Antibody changes at the surface of the thioesterase YigI

The target was the medium/long-chain acyl-CoA thioesterase YigI from Pseudomonadota: MVRASFAKQGMLQAIGARLVSIEPGQCRIDLPYSDAVSQQQGFFHGGAIGAIGDVAAGYAAYSLMPQGSEVLTVEYKINLVKAARPPLLLAEAQVLRAGRTLTVCRSEVFRVEGSDRELCAVLQATMMRVEPAVR

The starting antibody Fv, with each chain numbered sequentially, was: VH: EVQLVESGGGLVQPGGSLRLSCAASGFTLSNYQIHWVRKAPGKGLEWVARIYSYDGSTRYADSVKGRFTISADTSKNTAYLQMNSLRAEDTAVYYCSRDRGGEAGALEYWGQGTLVTVSS VL: DIQMTQSPSSLSASVGDRVTITCRASQDIYKFLAWYQEKPGKAPKLLIYSADSLASGVPSRFSGSRSGTDFTLTISSLQPEDFATYYCQQGFGTPWTFGQGTKVEIK

Predicted starting complex, target first:
């Protein structure tokens, strides 16, 4: 279900992001470096970092919602705490608190090089559950 | 046109030192990783070291760690490999190479190589 | 360290043959696998990057593929100028590592 939804994420498909894992209240998305996500100094663009962090948080929240729900990001704050260098970013999101309407998540985005990983960004995000339109 | 020109190779006794230079043209050194790769007689390619001159971060192969130092002078658009405590097994052609511009993991441009011979 | 096991160490083939060379990584390296051609007295030349992307100026008879940690270089129709030693190389983690090489000889 989440994997099928992820496959329809046109932007994430275009930049080469991959759904690594999904578990109740947790989601991991990785992003191999490419020209599509570059910024002028050869790092990952801050927008790409934000995108994988946000989507991971959204799916972490979605995994706890009733079937048929949809999820929207209300807000997030990102702190870019270190330059995100190639080769790979890994976003790890987890739910901090799941309410009826609002779910609060944390995403951490790491640079991964072999067995080394290094924190590059931290997000706190608020996700809203939306009921699908009745037809 | 991207070019890399190595210099500084030669004959040196075991325990000696040598400094290789890699003069870059056609690109700004600080925007790319510079790597040293060597090929010993009768052996395959071996990665030696890299520098990312934007932040000065370096990495080394275990075989050279503590003996070799990679550096860059962005004002001269030149990278260097300082080789100390040289051993016979360090005998090789040394190539300077530039990565593919952030595509992580591939070396697109190579110099002609400079021969280092470590012999009594 | 990430080990790259390349096979075969040498092969003989005729002009026009389909040639395949394989490389296995000791752990997941994602797409960060490159193939190089080396000829005597010359620097290595990049053929394939990111497992399956053809480098600029490289003939289309060269291709790369990935299945998990197994990678393949294919020459669809071997030409006389393809006499060389071929190396795979992982660029996911330092130290970057090469396979031991495959020498391609024409019968």
């Amino acid at each position: 279900m989440v994997r099928a939804s992820f496959a329809k994420q046109g932007m994430l498909q275009a930049i080469g992001a991959r759904l690594v894992s999904i578990e109740p209240g947790q989601c991991r998305i990785d992003l191999p470096y490419s020209d599509a996500v570059s910024q002028q100094q050869g790092f990952f663009h801050g927008g790409a970092i934000g995108a994988i962090g946000d989507v991971a948080a959204g799916y972490a929240a979605y995994s706890l919602m009733p079937q048929g729900s949809e999820v929207l990001t209300v807000e997030y704050k990102i702190n870019l705490v270190k330059a995100a260098r190639p080769p790979l970013l890994l976003a790890e999101a987890q739910v901090l608190r799941a309410g009826r309407t609002l779910t609060v998540c944390r995403s951490e985005v790491f640079r991964v090089e072999g067995s080394d990983r290094e924190l590059c960004a931290v997000l706190q995000a608020t996700m809203m559950r939306v009921e699908p339109a009745v037809r | 046109e991207v070019q890399l020109v190595e210099s500084g190779g030669g004959l040196v006794q075991p325990g000696g030192s040598l400094r290789l230079s890699c003069a870059a043209s056609g690109f700004t050194l600080s925007n790319y990783q510079i790597h040293w790769v060597r090929k010993a007689p009768g052996k395959g390619l071996e990665w030696v070291a890299r520098i990312y001159s934007y932040d000065g971060s370096t990495r080394y192969a275990d075989s050279v760690k503590g003996r070799f130092t990679i550096s860059a002078d962005t004002s001269k658009n030149t990278a260097y490999l300082q080789m100390n405590s040289l051993r016979a097994e360090d005998t090789a052609v040394y190539y300077c190479s530039r990565d593919r511009g952030g595509e992580a993991g591939a070396l697109e441009y190579w110099g002609q190589g400079t021969l280092v011979t470590v012999s009594s | 360290d990430i080990q790259m096991t390349q096979s075969p160490s040498s092969l003989s083939a005729s002009v026009g043959d389909r040639v395949t060379i394989t490389c296995r990584a000791s752990q997941d390296i994602y797409k960060f696998l490159a193939w190089y051609q080396e000829k005597p007295g010359k620097a290595p030349k990049l053929l394939i990057y990111s497992a399956d992307s053809l480098a600029s100026g490289v003939p289309s008879r060269f291709s790369g593929s990935r299945s998990g940690t197994d990678f393949t270089l294919t020459i669809s129709s071997l030409q006389p100028e393809d006499f060389a030693t071929y190396y795979c190389q992982q660029g996911f983690g330092t130290p970057w590592t090469f396979g031991q090489g495959t020498k391609v000889e024409i019968k």

Every structure and outcome here was computed, with a prediction of the interface standing in for any laboratory measurement.

The first candidate combined heavy-chain Y52A and S57A in CDR-H2. Tyr52 had rested against the target's Phe43 and Arg85, and Ser57 had hydrogen-bonded to that same arginine. The pair scored far below the starting design, and no reliable complex was predicted. Losing both an aromatic ring and a hydroxyl probably left Arg85 poorly supported, though the two effects could not be separated.

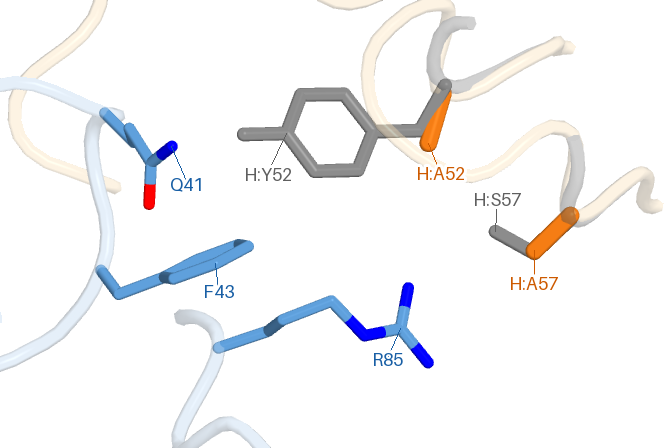
Heavy-chain Y52A and S57A overlaid on the earlier pose near the target's Phe43 and Arg85, with old side chains gray, new ones orange and target residues blue. Only one of the repeated predictions is pictured each time, with dashes for its possible hydrogen bonds; the description keeps to bonds found in a majority of the models.

Next came heavy-chain Y52L alone, putting leucine where the ring had met the target's Phe43 and Arg85. It also scored far below the start, with no dependable placement on the target. Hydrophobic bulk was apparently not enough. A flat aromatic face can lie against an arginine's charged group in a way that branched leucine cannot.

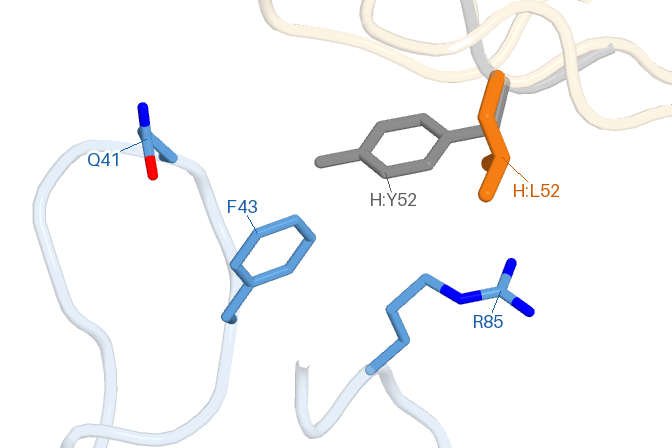
Heavy-chain Y52L overlaid on the earlier pose, beside the target's Gln41, Phe43 and Arg85.

In CDR-L3, light-chain F92L replaced a phenylalanine that lay against the target's Pro87, Leu88 and Gly114 and shared a backbone hydrogen bond with that glycine. The score fell far below the running best, still the starting design, and the docking became uncertain. Leucine could in principle make the same backbone bond, so the likelier loss was the ring's broad coverage of this nonpolar patch.

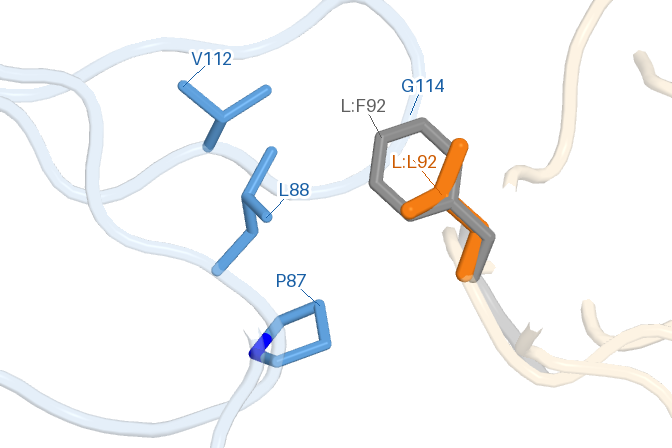
Light-chain F92L overlaid on the earlier pose, with the target's Pro87, Leu88 and Gly114.

Heavy-chain R50Y altered a CDR-H2 arginine with mixed surroundings: it formed a salt bridge with the target's Glu113 but sat near the like charges of Arg85 and Arg111. This candidate scored below the running best and yielded no trustworthy arrangement of the complex. The salt bridge may have been worth more than relief from the neighboring positive charges.

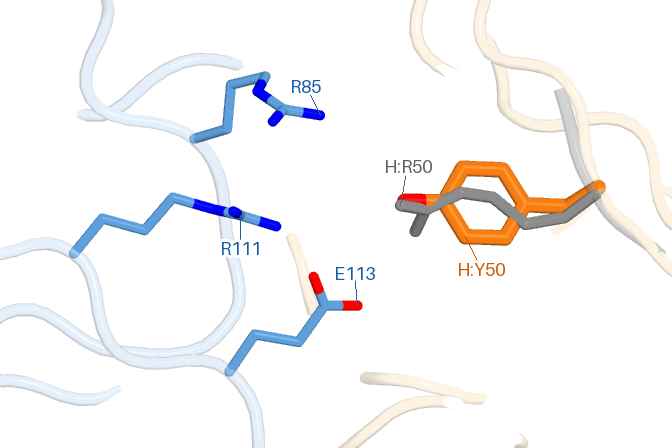
Heavy-chain R50Y overlaid on the earlier pose, among the target's Arg85, Arg111 and Glu113.

Heavy-chain Q33E put a negative charge in CDR-H1, where the glutamine had made no consistent contact with the target. It scored above the starting design and became the running best. Glu33 formed a salt bridge with the target's Arg85, while heavy-chain Asp55 lost its own bridge to that residue. The arginine had changed partners, which suggests that position 33 offered a better placed carboxylate.

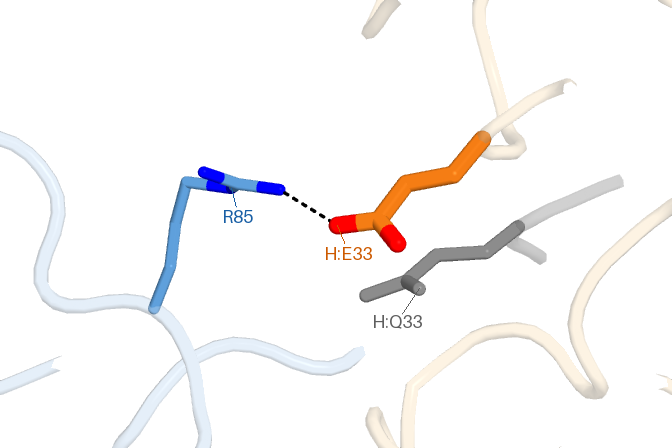
Heavy-chain Q33E with the target's Arg85.

With Glu33 in place, light-chain T94R lengthened a CDR-L3 residue that had only grazed the target's Glu113 and Asp116. The result came in far below the running best, without a credible docked structure. Two nearby acids might seem to invite an arginine, but heavy-chain Arg50 already paired with Glu113, and the target's Arg111 lay close by. Crowding or excess positive charge was a plausible cause.

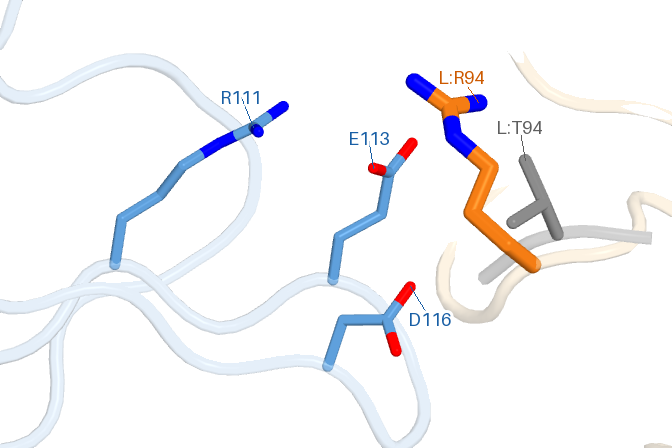
Light-chain T94R overlaid on the earlier pose, near the target's Arg111, Glu113 and Asp116.

Heavy-chain G102S gave a small side chain to a CDR-H3 glycine that had brushed the target's Tyr33, Gly42 and Pro86. It scored level with the running best and was not kept. The serine settled against the target's Tyr33, so there was room for it, but the added contact brought no evident benefit.

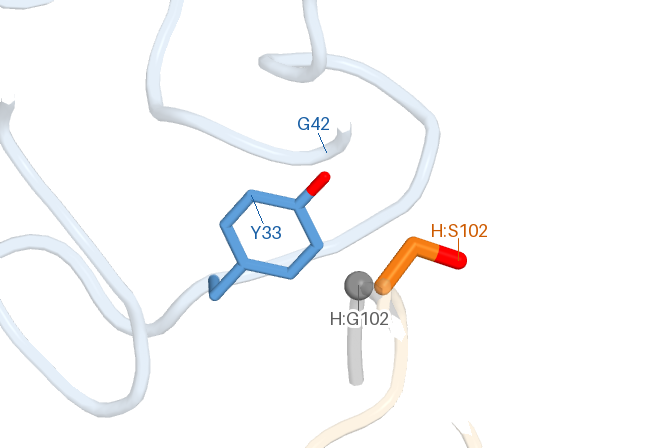
Heavy-chain G102S beside the target's Tyr33 and Gly42.

Light-chain F92I returned to the phenylalanine covering the target's Pro87, Leu88 and Gly114. Isoleucine scored far below the running best, and the antibody could not be placed with any certainty. Two different aliphatic replacements had now fared alike, strengthening the inference that this patch favored the size and flat shape of a ring.

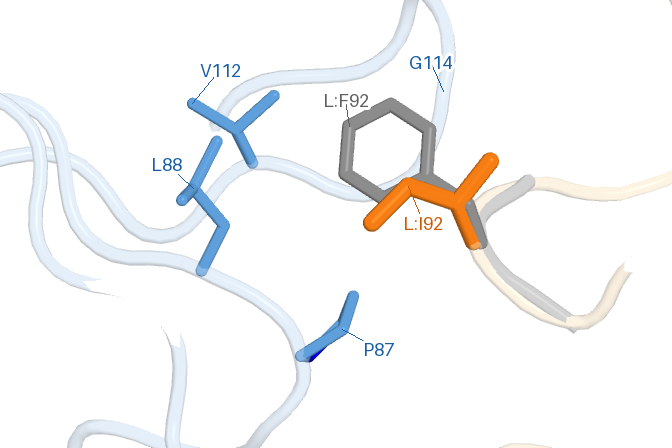
Light-chain F92I overlaid on the earlier pose, with the target's Pro87, Leu88 and Gly114.

Heavy-chain G102K placed a long, positive side chain at the glycine that had lightly touched the target's Tyr33, Gly42 and Pro86. This one scored above the running best and was carried forward alongside Glu33. Lys102 lay against the target's Gly42, perhaps reaching surface that serine was too short to cover. The target's Asp35 was nearby, but no salt bridge appeared, so any role for the charge remained speculative.

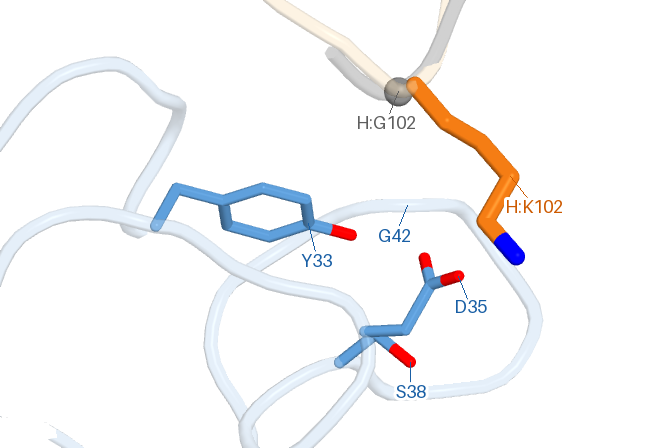
Heavy-chain G102K near the target's Tyr33, Asp35, Ser38 and Gly42.

Heavy-chain S53T added a methyl group to a CDR-H2 serine that had no lasting contact with the target. The score was essentially unchanged, and serine stayed. Threonine likewise remained clear of the target, which probably explained the indifference. Elsewhere, light-chain Arg66 came near the like charge of the target's Arg18, at no apparent cost.

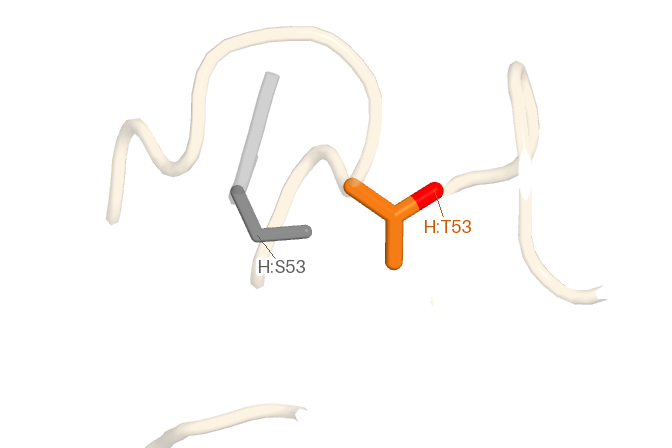
Heavy-chain S53T, with no target residue close enough to be drawn.

The next candidate paired heavy-chain S57D with heavy-chain A104P. Ser57 by then had no regular contact with the target, while Ala104 in CDR-H3 sat against the target's Pro86 and Pro87. Together they scored above the running best, and both were kept.

Asp57 gave the target's Arg85 a second salt bridge, although it also approached the like charge of Glu113. Pro104 nestled against the target's Tyr33 and Pro86 and may have stiffened its own loop. Heavy-chain Glu103 was no longer in a close like-charge pairing with the target's Asp35, whereas heavy-chain Arg59 entered one with Arg111. Better charge pairing and better packing were both plausible, and neither change could be credited alone.

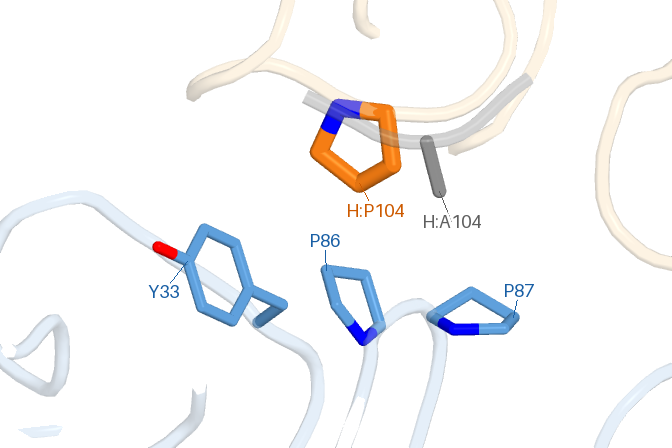
Heavy-chain A104P with the target's Tyr33, Pro86 and Pro87.

Light-chain S53N exchanged one small polar residue for another in CDR-L2, where the serine had stood apart from the target. It scored about even with the running best and was set aside. Asparagine found no steady partner either, as might be expected outside the contact surface.

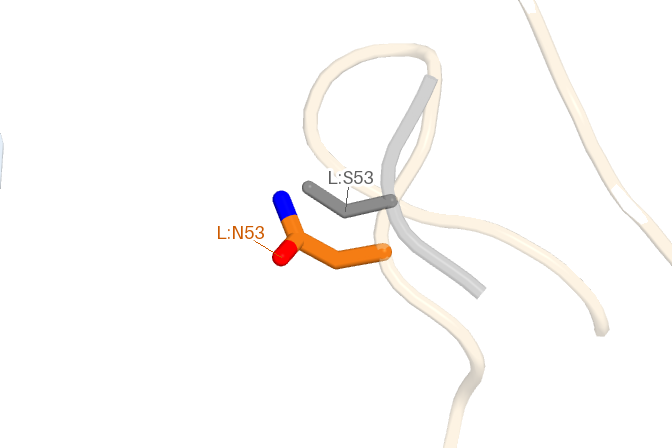
Light-chain S53N, with no target residue near enough to show.

Heavy-chain E103K and light-chain K31P were then made together. Glu103 had only skimmed the target's Asp35, and Lys31 in CDR-L1 had hydrogen-bonded to the backbone of the target's Tyr33. The pair scored on a par with the running best, and neither was retained.

Lys103 found no stable partner, and Pro31 just touched the target's Pro32. Other heavy-chain contacts shifted: Glu33 gained a salt bridge to the target's Arg111, Asp55 gained one to Lys82, and Lys102 regained its packing on Gly42. Meanwhile, Tyr54 left the target's Phe43, and Arg59 drew away from Arg111. These gains and losses may have offset each other, or simply mattered little.

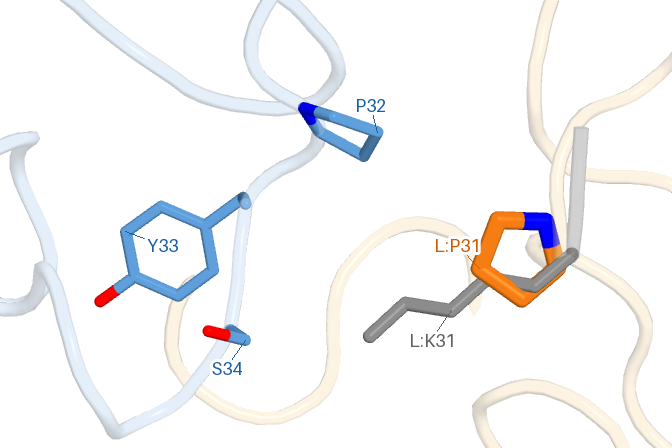
Light-chain K31P beside the target's Pro32, Tyr33 and Ser34.

Another pairing joined heavy-chain R50I with light-chain F32R. Arg50 had bridged to the target's Glu113, and Phe32 in CDR-L1 had lain against the target's Pro32 and Pro87. This candidate landed far below the running best, with no convincing complex. It removed a salt bridge and also put a charge where an aromatic ring had met two prolines. Either could have been responsible, though the earlier R50Y result had already suggested that Arg50 mattered.

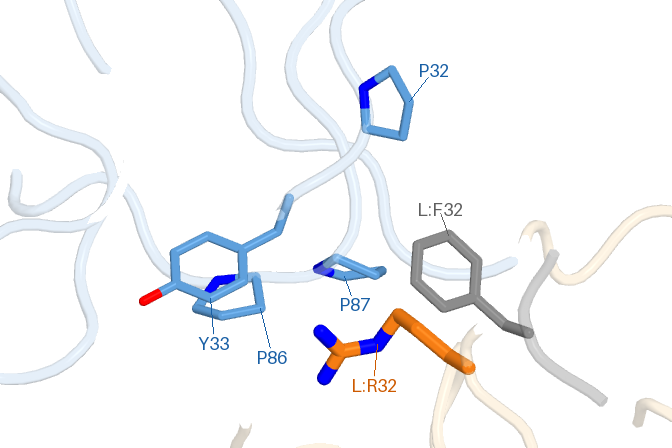
Light-chain F32R among the target's Pro32, Tyr33, Pro86 and Pro87.

Light-chain K31P was also tried by itself, replacing the lysine that hydrogen-bonded to the backbone of the target's Tyr33. Its score roughly matched the running best, so lysine remained. Proline made no persistent contact, which suggested that this hydrogen bond was dispensable.

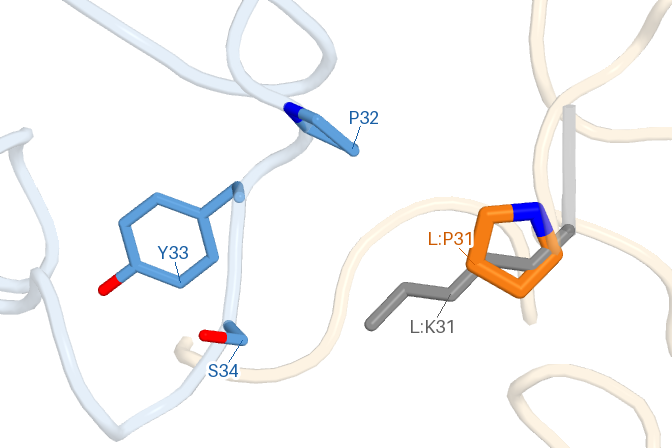
Light-chain K31P near the target's Pro32, Tyr33 and Ser34.

Heavy-chain R59Y replaced a CDR-H2 arginine that formed a salt bridge with the target's Asp116 while lying near the like charge of Arg111. It scored below the running best and was dropped. Tyrosine made only glancing contact with Asp116, and new packing between light-chain Thr94 and the target's Glu113 evidently did not compensate. As at position 50, the salt bridge seemed to outweigh the nearby repulsion.

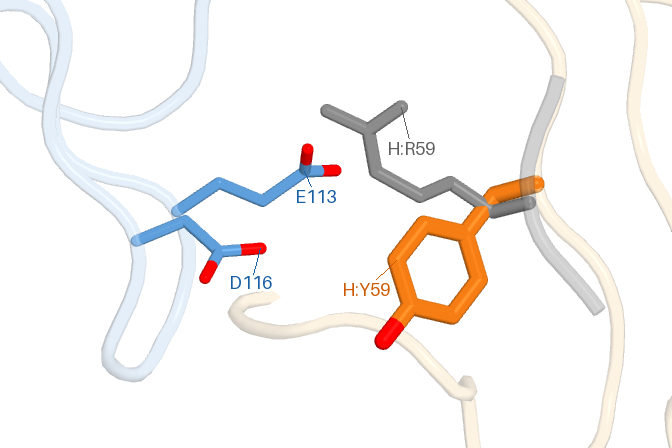
Heavy-chain R59Y with the target's Glu113 and Asp116.

The best design overall carried heavy-chain Q33E, S57D, G102K and A104P, with the light chain unchanged. It scored far above the starting design, and its interface was predicted with confidence. Its sequence was: VH: EVQLVESGGGLVQPGGSLRLSCAASGFTLSNYEIHWVRKAPGKGLEWVARIYSYDGDTRYADSVKGRFTISADTSKNTAYLQMNSLRAEDTAVYYCSRDRGKEPGALEYWGQGTLVTVSS VL: DIQMTQSPSSLSASVGDRVTITCRASQDIYKFLAWYQEKPGKAPKLLIYSADSLASGVPSRFSGSRSGTDFTLTISSLQPEDFATYYCQQGFGTPWTFGQGTKVEIK

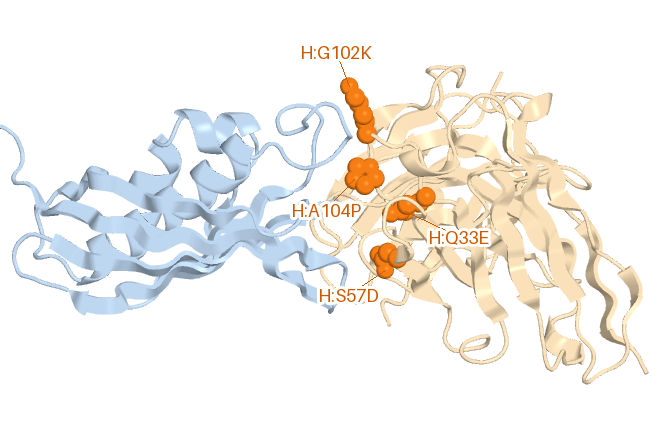
The whole final complex, with the target pale blue, the antibody pale orange and the side chains that differ from the start as orange spheres.

Taken together, the predictions favored a binder that matched the target's charges one by one. The target's Arg85, on a loop, was best served by acids at heavy-chain 33 and 57 and by the aromatic ring of heavy-chain Tyr52. On the nearby strands, the target's Glu113 and Asp116 called for arginines at heavy-chain 50 and 59, even with Arg111 close by.

The target's proline-rich surface favored rings. Light-chain Phe92 covered Pro87, Leu88 and Gly114, light-chain Phe32 met Pro32 and Pro87, and heavy-chain Pro104 met Tyr33 and Pro86, though only Phe92 was tested in isolation. Light-chain Tyr30 and heavy-chain Tyr54 added packing but were never varied. Lysine was preferred at heavy-chain 102, although its contact did not persist in the final model, leaving the reason unclear.

The predictions argued against aliphatic substitutes for heavy-chain Tyr52 or light-chain Phe92, against giving up either arginine salt bridge, and against an extra arginine at light-chain 94. They were indifferent to the changes tried at light-chain 31 and at position 53 of either chain.